The starting design was a nanobody (VHH) of 126 residues, modelled against strands and adjoining loops of Replication factor A protein 3 from Agaricomycetes. All structures and effects described here were predicted by computation, and none was measured.

Target sequence: MSNGIEQEVTPRVNSALLSNFQGRTIRLACKLVKFNDNGSLTVSAADGGQVVVQLVGEHEPISDTYLEIVGKVMDPTTIQMRGCIGLGADLDMKLVNDTINLIHDERFYGRMFSY

Starting nanobody: EVQLVESGGGLVQPGGSLRLSCAASGRTSSIYFYAWYRQAPGKGRELVAGIILGFFLKYADSVKGRFTISRDNAKNTLYLQMNSLRPEDTAVYYCAASSSSNLPFPNISPSDIDYWGQGTLVTVSS

Structure prediction before any mutation:
Amino acid sequence: MSNGIEQEVTPRVNSALLSNFQGRTIRLACKLVKFNDNGSLTVSAADGGQVVVQLVGEHEPISDTYLEIVGKVMDPTTIQMRGCIGLGADLDMKLVNDTINLIHDERFYGRMFSY
Amino acid sequence: EVQLVESGGGLVQPGGSLRLSCAASGRTSSIYFYAWYRQAPGKGRELVAGIILGFFLKYADSVKGRFTISRDNAKNTLYLQMNSLRPEDTAVYYCAASSSSNLPFPNISPSDIDYWGQGTLVTVSS
Repeated sequence: MSNGIEQEVTPRVNSALLSNFQGRTIRLACKLVKFNDNGSLTVSAADGGQVVVQLVGEHEPISDTYLEIVGKVMDPTTIQMRGCIGLGADLDMKLVNDTINLIHDERFYGRMFSY
Repeated sequence: EVQLVESGGGLVQPGGSLRLSCAASGRTSSIYFYAWYRQAPGKGRELVAGIILGFFLKYADSVKGRFTISRDNAKNTLYLQMNSLRPEDTAVYYCAASSSSNLPFPNISPSDIDYWGQGTLVTVSS
């Protein structure tokens, strides 16, 4: 709904939610953990779960440790990156995760969109 | 089987600029990490700037905002644009490459490097 809040086309998720969004494009706040031998990334999502990020095509270079990755969910632990935004060198991942879980909490669903 | 050839070093006054180039040849398709390291007299080699997976850029704190790393994949050439040079930037600059993408973040030590160039001297002096 466009009540001054942008319509959520690409929902923000943590790793536990990925299985609910298979085949969809999502936004994943994460911390870079390592670079894998097959050219993918391993990141830690806001809930601490590790996610493999497939790099397909060319992407603008980035230097931040904390990232928001826009990507297609390929399976419950893998996304294919479509875009990436740097979030800086330090991010309160507990706060981010609590916010994600609140947004997706069934007890508050509808009320958030009504407010 | 990767060879790295640096060029562009020289003598420059403080505040000046230089652009280093590194031509890579051989089996470069498996290279996941390209970087510039430097070694000042009496010091070990230190990372100046690196590109991991053609995506993640890392800079030493001492060069942020003054140096820019880039790579032309079509020409297999790595660049380091050095601006606002200072006497403490005086060093031999080495082009470096690694075929291992399993590099520990955030530390990428010289021991993780598979291939080194011969180095090019940069002297910043009045």

Numbering is sequential along each chain rather than by an antibody scheme, and all substitutions were in the binder. In CDR2, I52, L53 and F56 gathered around target F35, while F55 and L57 formed backbone hydrogen bonds with target I62. In CDR3, F105 lay against target L32, F35 and T65. Binder S101 and N102, together with Y32 of CDR1, hydrogen-bonded to the target loop at D37.

## Step 1: L57V and F105R

With L57V and F105R, predicted binding worsened. L57 had rested on target P61, and F105 on target L32, F35 and T65, but the variant could not be placed reliably. Shortening one side chain and putting a charge on a largely nonpolar patch may both have been costly.

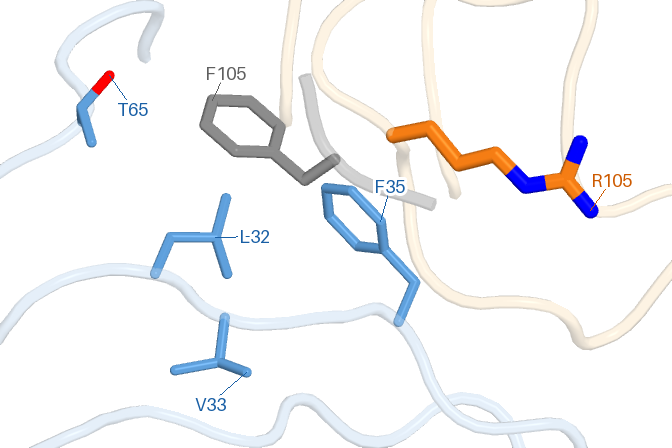
F105R overlaid on the earlier pose, with the old side chain gray, the new one orange, and target L32, V33, F35 and T65 blue. Each close-up shows one of several predicted models, with close polar atoms joined by dashes; the text counts only contacts that most of the models share.

## Step 2: S100M, S101R and L103R

Introduced into the parent sequence, S100M, S101R and L103R loosened modelled binding. S101 had hydrogen-bonded to the backbone of target N36 and D37, while S100 and L103 grazed target D37 and F35, respectively. No dependable complex emerged, perhaps because the longer side chains crowded this part of CDR3.

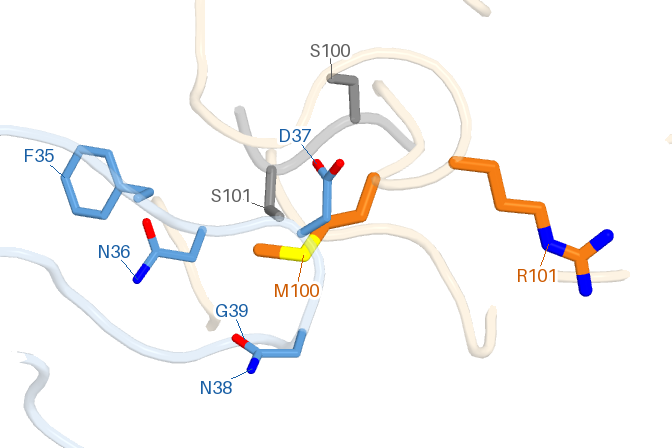
S101R and S100M overlaid on the earlier pose, beside target F35 to G39.

## Step 3: Y32N

The predicted effect of Y32N was detrimental. The tyrosine had hydrogen-bonded to the backbone of target D37, and without it the binder's position was uncertain. Asparagine can also form hydrogen bonds, but may be too short to reach that loop.

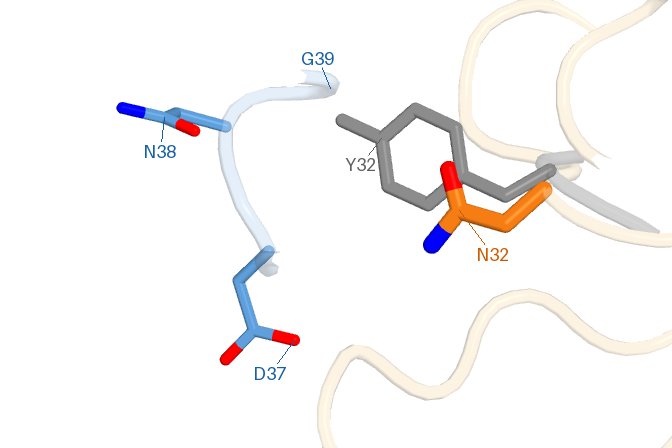
Y32N overlaid on the earlier pose, near target D37, N38 and G39.

## Step 4: L53V, L57V and S101G

Given L53V, L57V and S101G, the model expected diminished binding. L53 had contacted target F35, G39 and L55, L57 had met target P61, and S101 had bonded to the target backbone. Valine has less reach and glycine lacks a hydroxyl, but no clear arrangement was obtained to suggest which mattered.

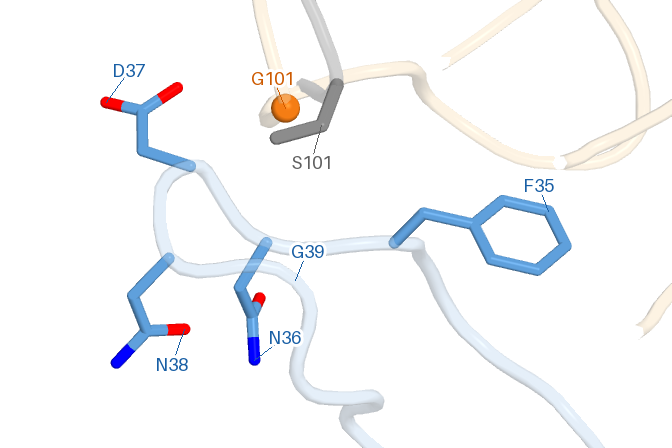
S101G beside target F35 to G39.

## Step 5: Y32I and S101G

Y32I with S101G was predicted to make a looser binder than the parent sequence. Both original side chains had hydrogen-bonded to the backbone at target D37, which neither replacement side chain could do. That loss may explain why the variant found no settled position.

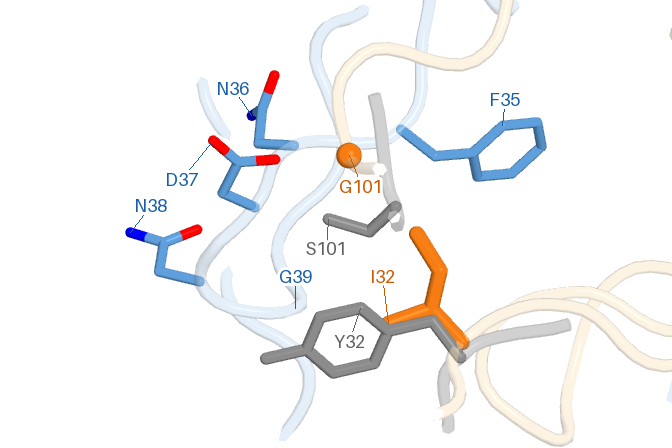
S101G and Y32I with target F35 to G39.

## Step 6: I52F, L53R and F105Y

The computed interaction benefited greatly from I52F, L53R and F105Y, and this variant became the parent sequence. Whereas I52 had met only target F35, F52 also reached G39, S40, L41 and L55. R53 gave up the leucine's contact with target F35, but stayed against target G39 and L55 and hydrogen-bonded to their backbones. Y105 kept the phenylalanine's packing and added a backbone bond to target V33.

Elsewhere, binder Y32 settled against target N38 and G39, and binder F33 against target F35, while S101 lost its hydrogen bonds and F56 left target S63. Fuller coverage of the nonpolar surface, with arginine bonding at its edge, plausibly outweighed these losses, although no substitution was tested alone.

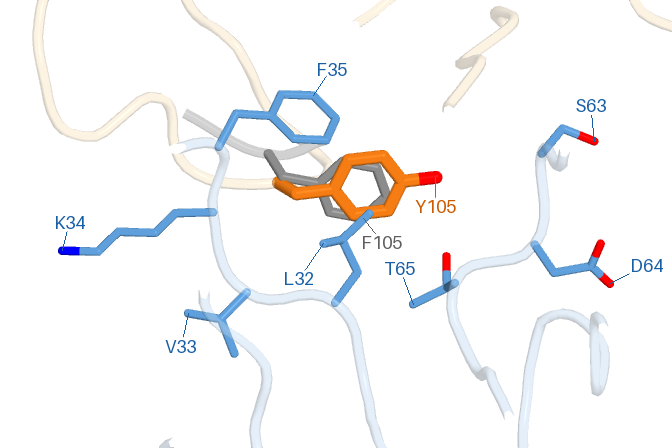
F105Y among target L32 to F35 and S63 to T65.

## Step 7: Y32I

With Y32I, predicted binding worsened sharply. The tyrosine had lain along target D37, N38 and G39, whereas the variant had no trustworthy placement. A shorter, branched side chain probably could not cover the loop as the ring did.

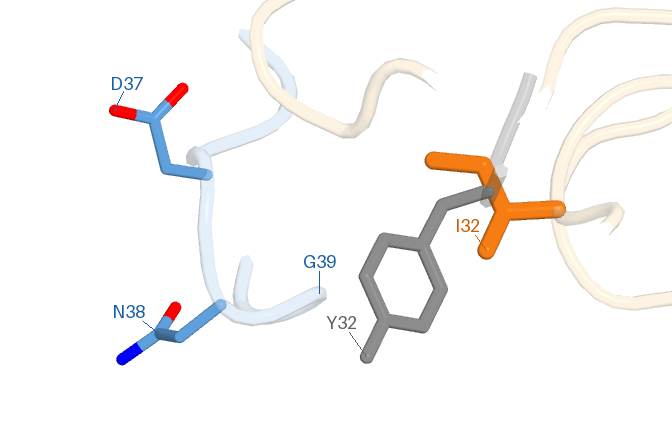
Y32I near target D37, N38 and G39.

## Step 8: Y32D, L57F and I108L

Built into the parent sequence, Y32D, L57F and I108L greatly loosened modelled binding. Y32 had covered the target's D37 loop, L57 had touched target P61 and S63, and I108 had met target F35. The new contacts could not be assigned, though repulsion between binder D32 and target D37 is one possible cause.

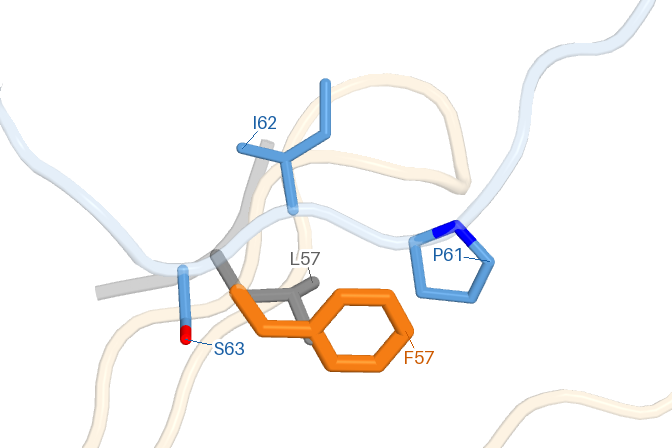
L57F beside target P61, I62 and S63.

## Step 9: S99T

The computed effect of S99T was strongly detrimental. S99 had only brushed target D37, yet one added methyl group left the complex poorly defined. The contacts did not explain this result, which may reflect an altered CDR3 shape.

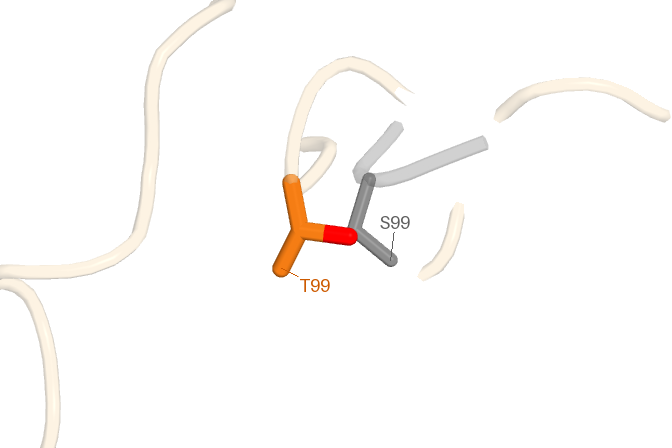
S99T, with no target residue near enough to be drawn.

## Step 10: F56L, S101N and Y105D

Given F56L, S101N and Y105D, the model expected much weaker binding. S101 had been peripheral, but F56 had nestled among target F35, L41, L55 and M81, and Y105 had covered target L32, F35 and T65. Removing both rings and adding a charge near nonpolar residues could account for the lack of a reliable complex.

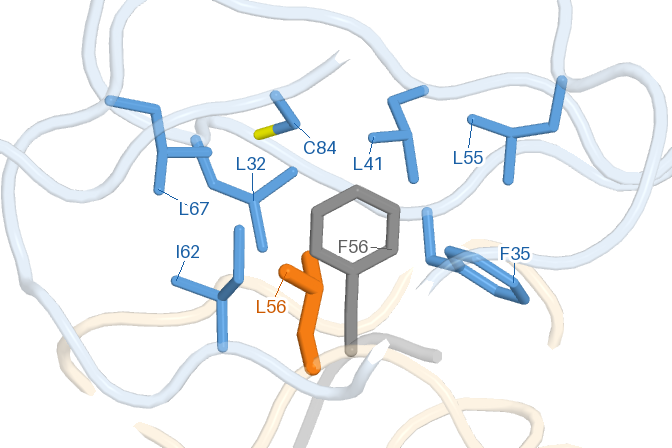
F56L among target L32, F35, L41, L55, I62, L67 and C84.

## Step 11: F52V, F55K and Y105S

F52V, F55K and Y105S were predicted to make a far looser binder. F52 and Y105 had both contacted target F35, while F55 had lain against target E58 and H59. The variant's orientation was unresolved, and any attraction of lysine to target E58 apparently failed to offset the lost aromatic surface.

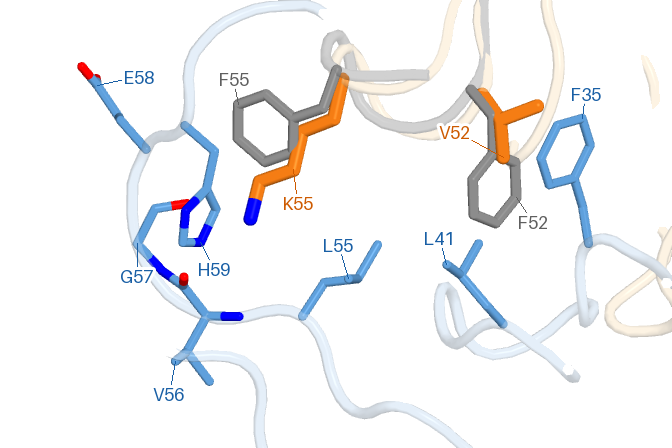
F55K and F52V overlaid on the earlier pose, with target F35, L41 and L55 to H59.

## Step 12: F55N and S101G

The modelled interaction suffered with F55N and S101G. N55 kept the backbone bond to target I62, but exchanged packing against target E58 and H59 for contact with P61 and a hydrogen bond to the H59 backbone. The G101 backbone bonded to target N36 and D37, and binder Y32 and N102 also gained bonds to D37. However, binder Y32, F33 and F52 lost contact with target N38, F35 and G39, respectively. The added hydrogen bonds, which compete with water, seemingly did not repay the lost packing.

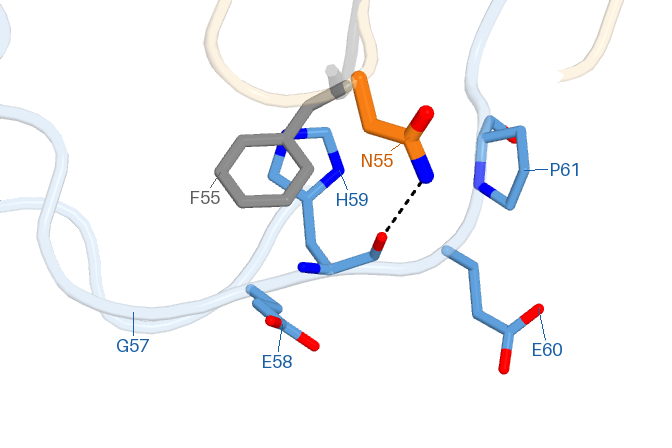
F55N beside target G57 to P61.

## Step 13: F56I, S101T and I108Y

With F56I, S101T and I108Y, predicted binding fell steeply. F56 and I108 had both leaned on target F35, and S101 had skimmed target D37. No credible arrangement was found, possibly because isoleucine underfilled the hydrophobic site at position 56 or tyrosine crowded position 108.

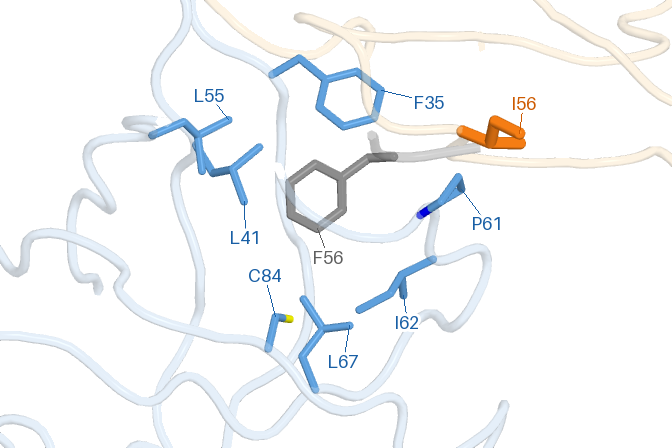
F56I overlaid on the earlier pose, among target residues including F35, L41, L55 and I62.

## Step 14: S98A and I113M

Introduced together, S98A and I113M greatly tightened modelled binding, and both were carried forward. Neither CDR3 position contacted the target consistently, before or after. Binder Y105 gained a hydrogen bond to target T65, while Y32 withdrew from target N38 and G39 and R53 lost its bond to target L55. These shifts did not readily explain so large a gain, and better internal support of CDR3 remains a conjecture.

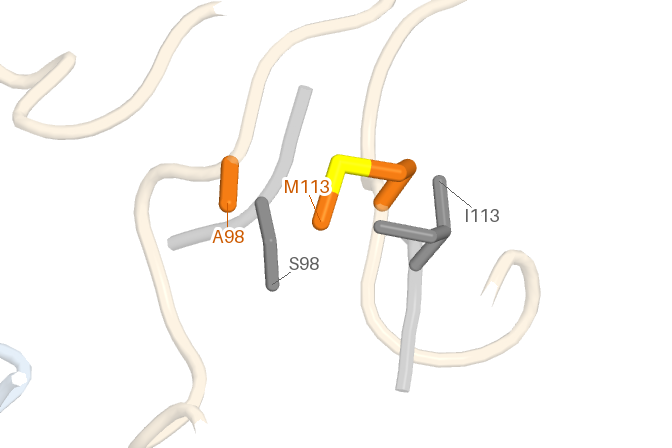
S98A and I113M, with no target residue near enough to be drawn.

## Step 15: L103M and Y105I

The predicted effect of L103M with Y105I was strongly unfavorable. M103 preserved the leucine's packing and backbone bond with target F35. I105 lay along target L32 to F35 and kept the backbone bond to V33, but lost both packing and hydrogen bonding with target T65. That loss seems the likelier cause, although the substitutions were not separated.

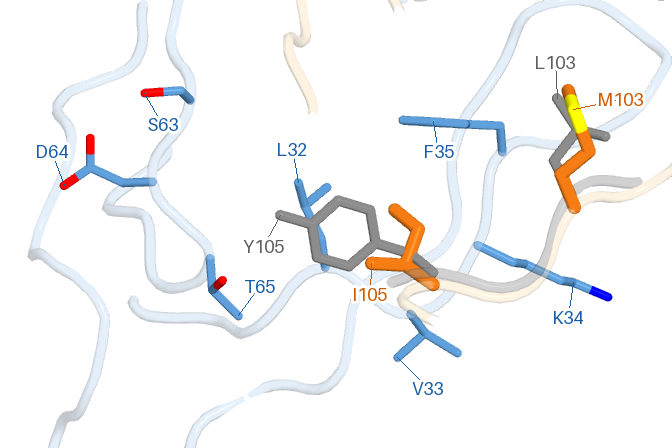
Y105I and L103M with target L32 to F35 and S63 to T65.

## Step 16: L57F and S101Y

Given L57F and S101Y, the model expected greatly diminished binding. F57 retained contact with target P61 and the backbone bond to I62, but lost the leucine's packing against I62 and S63. Y101, like the serine, made only glancing contact. Binder Y32 and F56 gained some packing, but F56 left target C84 and Y105 lost its bond to target T65, suggesting that the added bulk disturbed the wider fit.

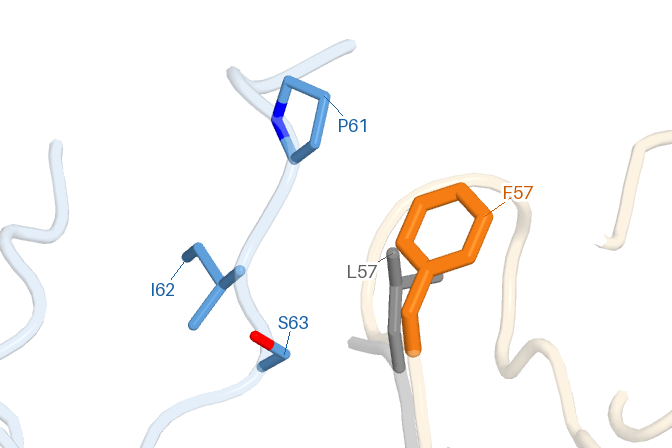
L57F next to target P61, I62 and S63.

## Step 17: N102D

N102D was predicted to make a tighter binder, and it entered the parent sequence. The aspartate kept the asparagine's hydrogen bond to the backbone of target D37, settled against target K34 and N36, and formed a salt bridge with K34. Binder Y32 and R53 also recovered the contacts lost in step 14. Pairing with the lysine probably outweighed the nearby like charge of target D37.

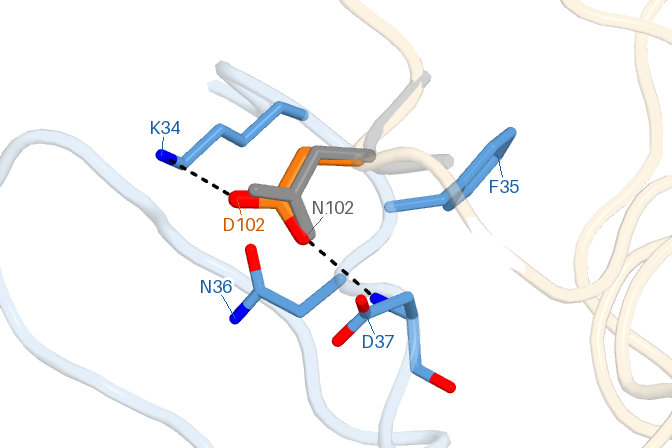
N102D beside target K34, F35, N36 and D37.

## Step 18: P104L

The computed interaction was essentially unaffected by P104L, which was not retained. Proline had lightly touched target V33 and K34. Leucine rested more fully on K34, but binder F56 lost contact with target I62, and the two changes may have cancelled.

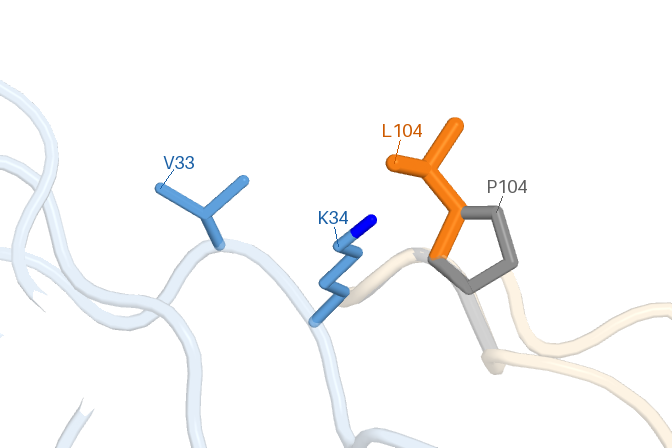
P104L near target V33 and K34.

## Final design and target preferences

The best design came from step 17 and carried I52F, L53R, S98A, N102D, F105Y and I113M. Its interface was modelled with confidence, and its predicted binding was far better than that of the starting design.

Final nanobody: EVQLVESGGGLVQPGGSLRLSCAASGRTSSIYFYAWYRQAPGKGRELVAGIFRGFFLKYADSVKGRFTISRDNAKNTLYLQMNSLRPEDTAVYYCAAASSSDLPYPNISPSDMDYWGQGTLVTVSS

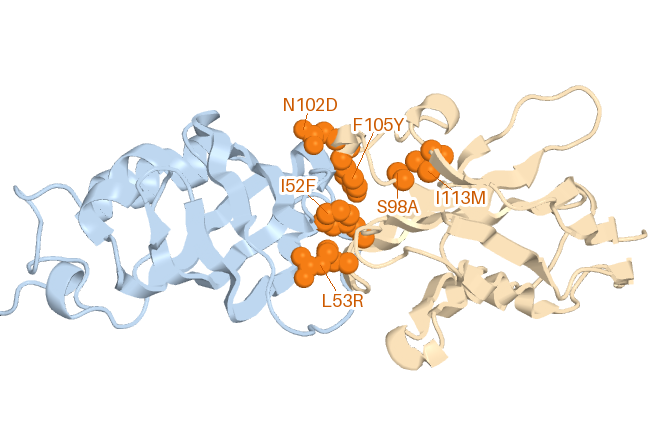
The final complex, with the target pale blue, the binder pale orange and side chains that differ from the start as orange spheres.

The predictions favored broad hydrophobic coverage of target F35 and its neighbors, with aromatic rings at binder positions 52 and 56 supported by F33, L103 and I108. Backbone hydrogen bonds tied binder F55 and L57 to target I62, L103 to target F35, and Y105 to target V33. Around this core, the preferred side chains combined packing with polarity: Y32 along the target's D37 loop, R53 at the backbone of target G39 and L55, D102 opposite target K34, and Y105 at target T65. Of these, only positions 32 and 102 were tested singly.

The predictions disfavored replacing Y32 with smaller residues, as well as combinations that removed interface rings, exchanged L57 for valine or phenylalanine, or altered S101. CDR3 positions with little or no target contact also mattered, with serine strongly preferred to threonine at 99 and the A98 and M113 pair strongly favored.